# Mutations in a minibinder against an archaeal ACT domain-containing protein

The target is an ACT domain-containing protein from Archaea.

Target sequence: MIQIDVEIRNRPGELGKLAQVLGEAGVNIGHISAQAGKTRAYVSLIVDQTATARSALKAAGYAAAQRTVLIVRLKDKPAALGELARRLGDAGVNIDSVVHLETAGGFAQLAIGVDDLAKARGLV

Starting binder sequence: SKKSKNKKLTLTLSPLDDDGPPPKTYTLTVSKDDNGDIVIRFPSDPDIAYKFKNKDELREWFKKNFPDFSDNFIESLVSMLAVIFS

Predicted structure:
Amino acid sequence: MIQIDVEIRNRPGELGKLAQVLGEAGVNIGHISAQAGKTRAYVSLIVDQTATARSALKAAGYAAAQRTVLIVRLKDKPAALGELARRLGDAGVNIDSVVHLETAGGFAQLAIGVDDLAKARGLV
Amino acid sequence: SKKSKNKKLTLTLSPLDDDGPPPKTYTLTVSKDDNGDIVIRFPSDPDIAYKFKNKDELREWFKKNFPDFSDNFIESLVSMLAVIFS
């Protein structure tokens, strides 16, 4: 699964502007994660048309990066993500983003960003 | 974002505080109902639906229920939801 990461200003209307750019390009947004700092917001997107989204964002002046994320399905229990993070960390792999996709049937499905995708795939 | 009767958005929000404890993370699902209202649900309590007719109702609800976020971020977030579900 491909995730797009973009940094924007944390000012009124900036998330709306981002959504407008994607919508005018015909891109549907399924999942958004936003981390709101004092002056900046760090946005992660999962969309239906990744290449189109990247091109539209670049044309609008955004510095957008893409990454491959892992889909993990964890029991919906307090310690499940922490146990996965510990297992990855013992192998030298760090989780640097988490996007919640859905929760159903006692399981949570997450898209996780890691700093060593090949190694992480063997451990999940 | 194109209009769709079945459009659904999963939204994960975290305030960042340089000097504070680890950030809280909020997960919401957002959709539009047959009346054209924006509907927000929490995955932890999916039977409860919060409905909104316009941006002003969204803004006031976010201010009241998510005090960890600045007014700038809430206005930006509300503008996004209005665009996606317009």

All structures shown here, and every gain, loss or lack of change in binding, are computed rather than measured.

## Asparagine 72 to serine and leucine 77 to tyrosine

With these mutations in its second helix, the binder is predicted to bind far more weakly than the starting design. Originally, Asn72 rests against target Pro12, and Leu77 grazes target Leu15. Tyrosine may be too bulky here, but the variant has no reliable pose, and neither mutation is tested alone.

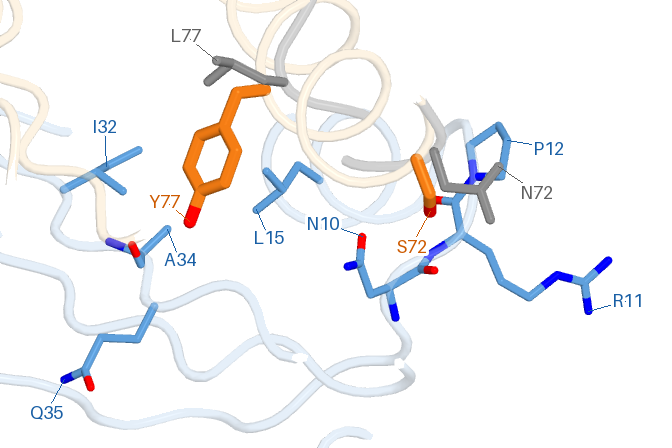
Asparagine 72 to serine and leucine 77 to tyrosine, overlaid on the earlier pose near target Pro12 and Leu15, with old side chains gray, new ones orange and target residues blue. The close-ups each come from a single predicted structure, whose polar contacts are dashed; the text follows the consensus of the predictions, so the two can differ.

## Serine 14 to phenylalanine and methionine 80 to tryptophan

This pair is predicted to weaken binding greatly. In the starting binder, first-strand Ser14 forms backbone hydrogen bonds with target Ala34 and Ala36, while helical Met80 nestles against target Leu15 and Ile32. Rigid tryptophan may not fit where flexible methionine does, though the variant's placement is too uncertain to tell.

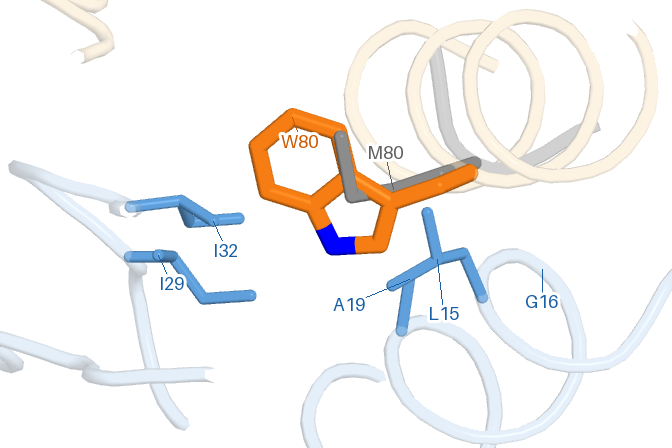
Methionine 80 to tryptophan, overlaid on the earlier pose near target Leu15 and Ile32.

## Lysine 7 to asparagine and leucine 11 to tyrosine

The design is predicted to bind much more weakly. Before mutation, the binder's loop residue Lys7 only brushes target Asn28, whereas strand residue Leu11 lies against target Ile32. A larger, more polar ring could disrupt that hydrophobic contact, but no dependable pose emerges to check this.

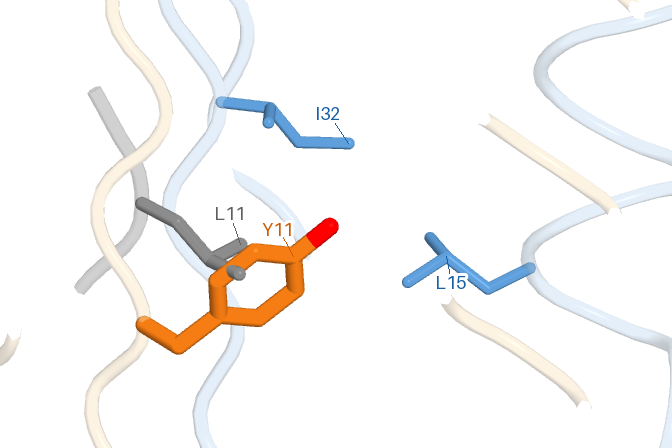
Leucine 11 to tyrosine, with target Leu15 and Ile32.

## Leucine 16 to isoleucine and threonine 27 to isoleucine

Together, these mutations are predicted to strengthen binding. In the binder's loop, Ile16 keeps leucine's contacts with target Gln35, Ala36 and Tyr42 and its backbone bond to Ala36, but leaves Gly37. On the second strand, Ile27 meets target His100 as threonine did, perhaps offering the ring more nonpolar surface. Either could be responsible, and both are carried forward in the running best.

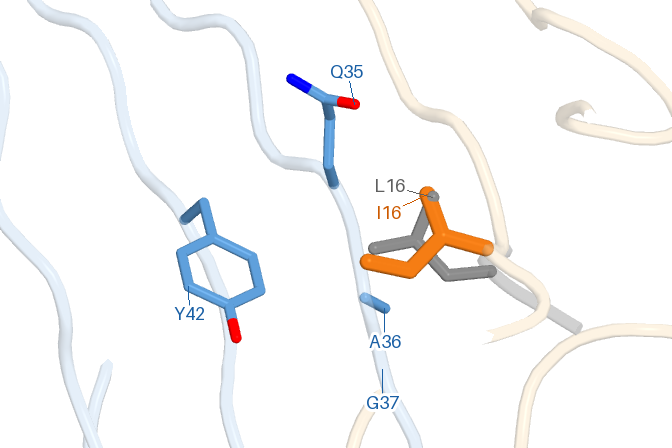
Leucine 16 to isoleucine, with target Gln35, Ala36, Gly37 and Tyr42.

## Serine 70 to proline and serine 79 to aspartate

The binder is predicted to bind more weakly than the running best. Its loop position 70 remains peripheral, while helical Asp79 hydrogen-bonds to the backbone of target Gly13 instead of Gly16. Binder Phe73 gains a contact with target Ala41. The displaced bond, the added charge or a stiffer loop could each contribute to the loss.

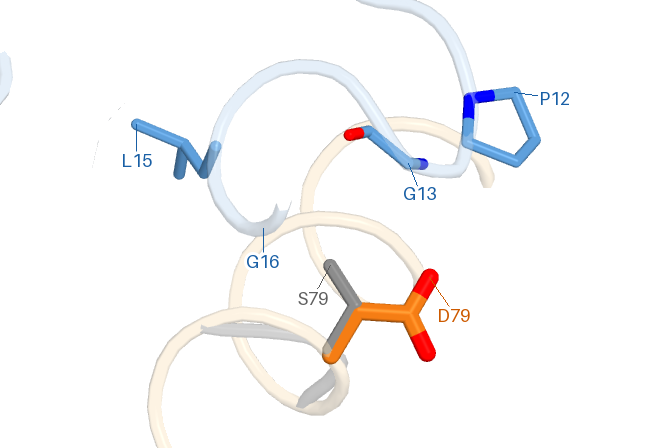
Serine 79 to aspartate, with target Gly13 and Gly16.

## Threonine 12 to valine

Valine at this first-strand position is predicted to weaken binding. It keeps the backbone pairing with target Ile32 and Ala34 and touches His31 and Ser33, but threonine's hydrogen bonds to Ser33 and the His100 backbone disappear. Binder Thr10 also loses contact with target His100. Since valine and threonine have nearly the same shape, the missing hydroxyl is the likely cause.

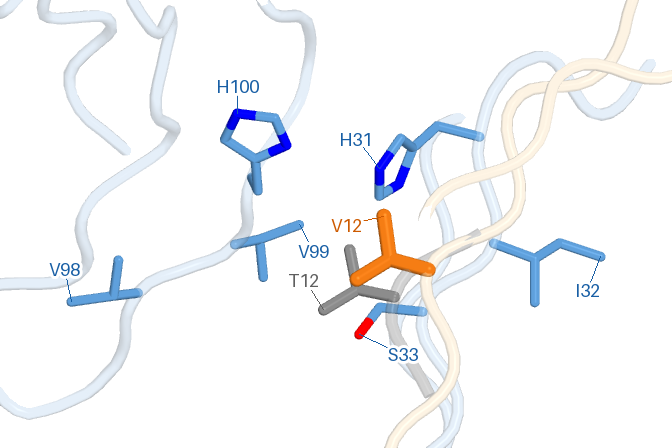
Threonine 12 to valine, with target His31, Ile32, Ser33 and His100.

## Serine 70 to aspartate

Predicted binding is essentially unchanged. In the binder's loop, Asp70 turns a glancing contact with target Asn10 into a hydrogen bond. Binder Asn72 gains contacts with target Asn10 and Arg11, while binder Phe73 loses its contact with Asn10. These exchanges may cancel, and serine stays.

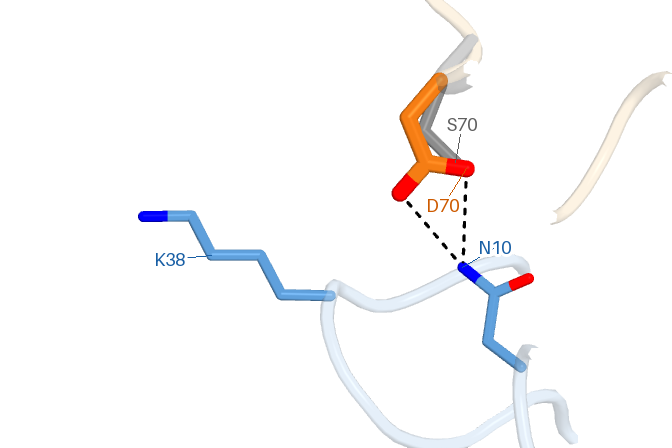
Serine 70 to aspartate, with target Asn10 and Lys38.

## Threonine 10 to serine

With serine here in its first strand, the binder is predicted to bind more tightly. Backbone pairing with target Gly30 and Ile32 persists. Where threonine simply leaned against target His100, serine hydrogen-bonds to both its backbone and its side chain, and also touches His31. Removing the methyl group plausibly lets the hydroxyl find a better orientation. Ser10 joins the running best.

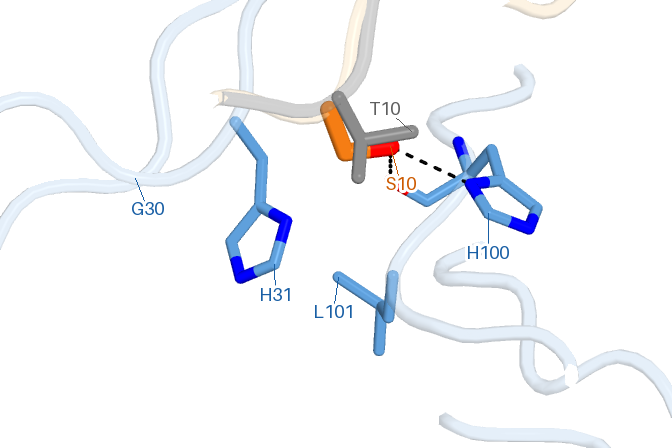
Threonine 10 to serine, with target Gly30, His31 and His100.

## Asparagine 35 to aspartate

This mutation is predicted to leave binding about the same and is not retained. Neither residue in this binder loop makes lasting contact with the target, so the new charge has no evident partner.

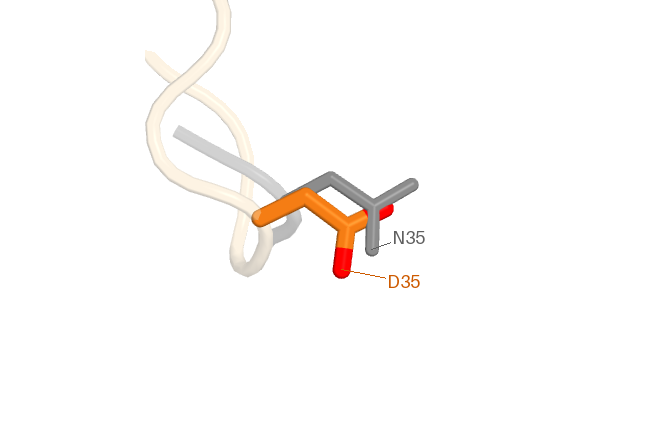
Asparagine 35 to aspartate, with no target residue close enough to draw.

## Leucine 13 to phenylalanine

Phenylalanine in the binder's first strand is predicted to weaken binding sharply. It contacts target Ala34 more fully than leucine does, yet binder Ser76 and Ser79 lose their hydrogen bonds to the backbones of target Arg11 and Gly16, respectively. The ring may gain its local contact by pushing the binder's helix out of position.

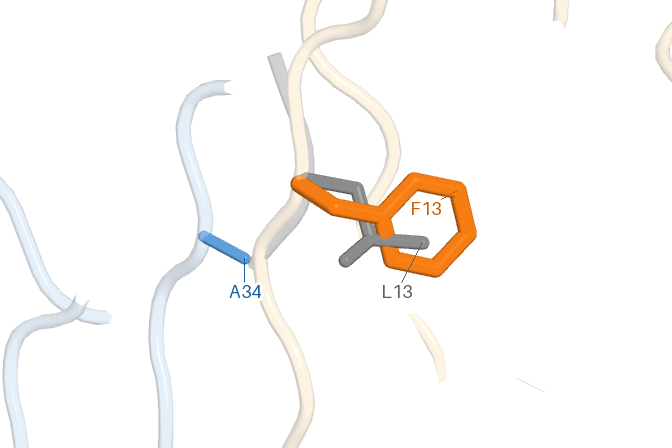
Leucine 13 to phenylalanine, with target Ala34.

## Threonine 29 to isoleucine and alanine 82 to methionine

The design is predicted to bind about as tightly as the running best, which stands. On the binder's second strand, Ile29 just reaches target His100, and helical Met82, like alanine, finds no steady partner. Binder Leu11 loses contact with target Ile32. Extra hydrophobic bulk seems to offer little at these outlying positions.

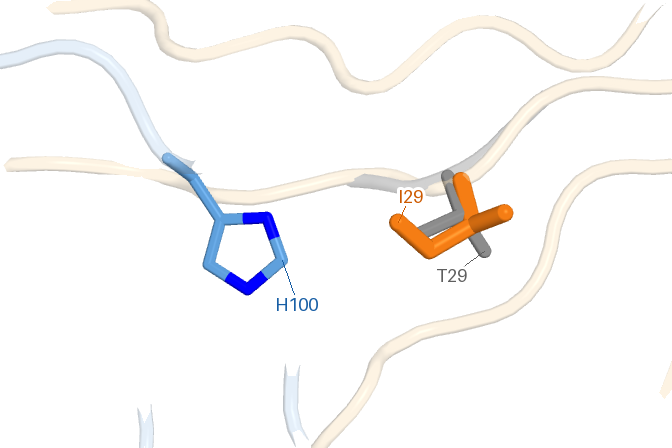
Threonine 29 to isoleucine, with target His100.

## Isoleucine 27 to glutamate

The binder is predicted to bind more weakly with glutamate. Its second strand now only skims target His100, where isoleucine sat snugly. Binder Ser10 also loses its bond to that histidine's side chain, and binder Pro43 leaves target Thr103. Isoleucine may help hold the histidine where serine can reach it.

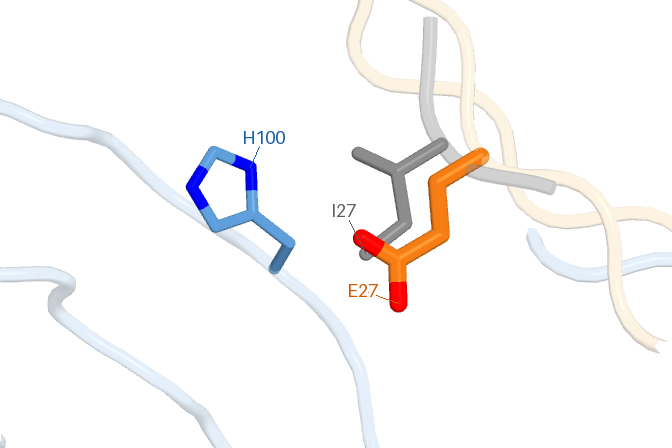
Isoleucine 27 to glutamate, with target His100.

## Serine 76 to threonine

This small addition to the binder's helix is predicted to weaken binding greatly. Serine hydrogen-bonds to the backbones of target Arg11, Glu14 and Leu15; threonine keeps only the Arg11 bond, though it still touches Leu15. Binder Phe69, Phe73 and Ser79 also lose their respective links to target Ala36, Leu15 and Gly16. The site appears too tight for an extra methyl group.

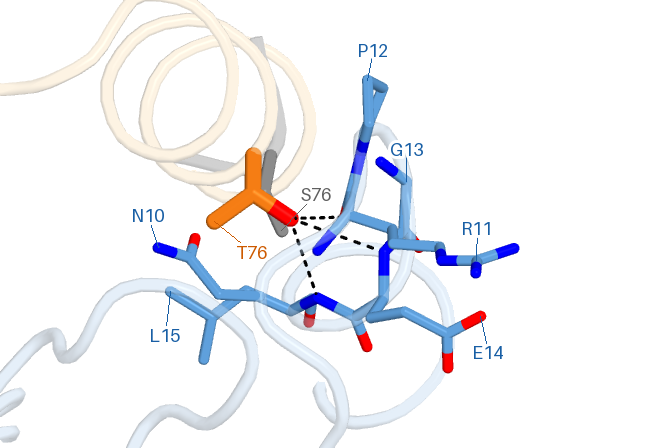
Serine 76 to threonine, with target Arg11, Glu14 and Leu15.

## Proline 15 to alanine and proline 43 to glutamate

Predicted binding hardly changes, and neither mutation is kept. Binder Ala15, like proline, sits at the fringe of target Ala36. Loop residue Glu43 adds a hydrogen bond to target Thr103 and contact with His100, but approaches the negative target Asp76. Repulsion may offset the gains, although contacts also shift around binder Phe69, Asn72 and Phe73.

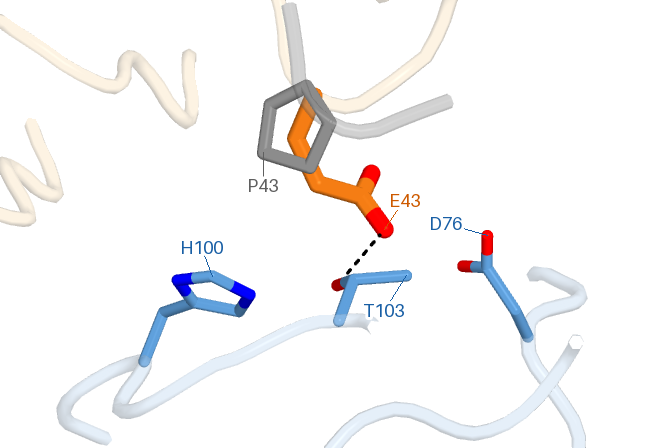
Proline 43 to glutamate, with target Asp76, His100 and Thr103.

## Serine 44 to alanine

Alanine is predicted to have little effect on binding, so serine remains. Both make only marginal contact from this binder loop to target Asp76, suggesting that the hydroxyl contributes little.

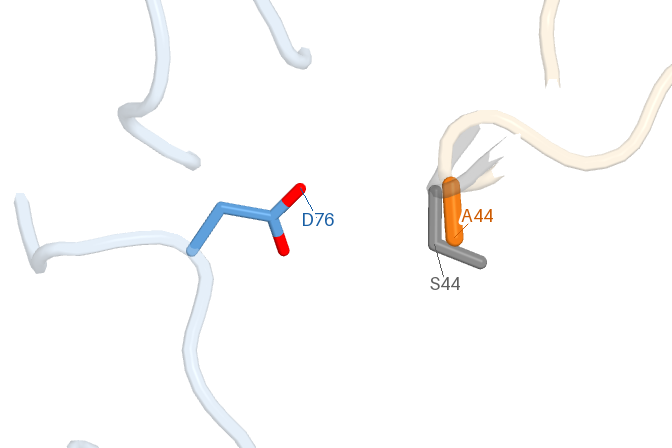
Serine 44 to alanine, with target Asp76.

## Serine 79 to valine

This helix mutation is predicted to weaken binding. Valine cannot reproduce serine's hydrogen bond to the backbone of target Gly16, and binder Val83 also loses contact with that glycine. The earlier Asp79 design lacks the same bond, which supports a role for the small hydroxyl.

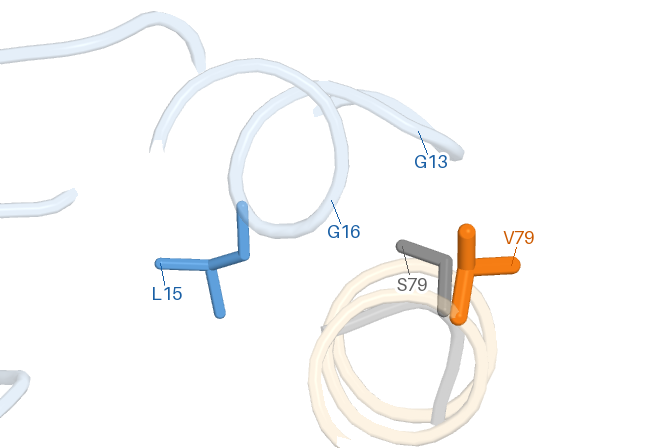
Serine 79 to valine, with target Gly13, Leu15 and Gly16.

## Serine 14 to arginine and serine 86 to asparagine

The pair is predicted to leave binding much as it is, and is not adopted. Binder Arg14 preserves the backbone bonds to target Ala34 and Ala36, while terminal position 86 stays unengaged. Position 14 apparently tolerates a long side chain because it binds through its backbone.

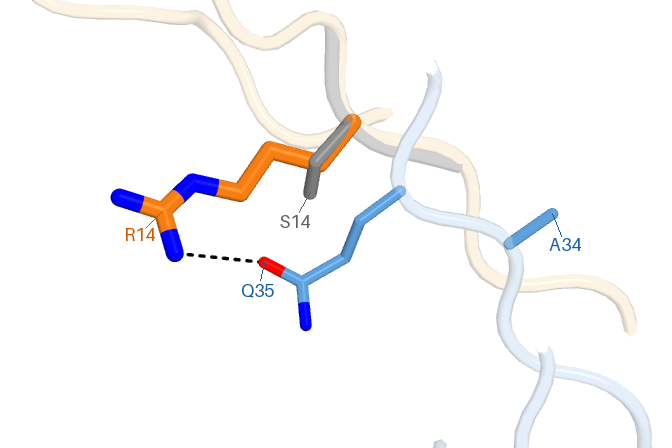
Serine 14 to arginine, with target Ala34 and Gln35.

## The final design and what the target favors

The best design overall carries threonine 10 to serine, leucine 16 to isoleucine and threonine 27 to isoleucine. It is predicted to bind more tightly than the starting binder, with a confidently modelled interface.

Final binder sequence: SKKSKNKKLSLTLSPIDDDGPPPKTYILTVSKDDNGDIVIRFPSDPDIAYKFKNKDELREWFKKNFPDFSDNFIESLVSMLAVIFS

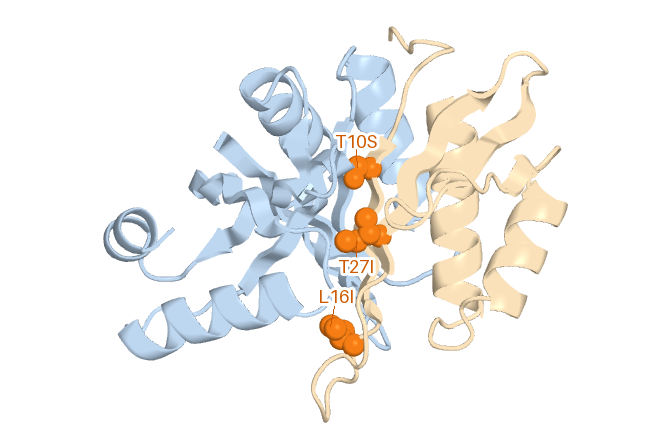
The final complex, with the target pale blue, the binder pale orange and side chains that differ from the start as orange spheres.

The predictions favor a binder strand that pairs with target Gly30 through Ala36, using the backbones of binder positions 10, 12, 14 and 16. Near target His100, they favor small hydroxyl side chains at binder positions 10 and 12, serine and threonine respectively, and isoleucine over glutamate at 27. Binder Ile16 fits against target Gln35, Ala36 and Tyr42, though its benefit is never isolated.

On the binder's helix, the predictions favor serines at 76 and 79 to bond with the target backbone between Arg11 and Gly16. Binder Leu9, Leu11, Phe73, Met80, Val83 and Ile84 supply hydrophobic contact across a target surface that includes Leu15, Ala19 and Ile32.

The changes to avoid in the binder, according to these predictions, are branching at 76, phenylalanine at 13 and removal of the hydroxyls at 12 or 79. Large aromatics at 11, 77 and 80 are also suspect, though each is tested only alongside another mutation. Changes at the rim, even those that add a hydrogen bond, bring no clear predicted gain.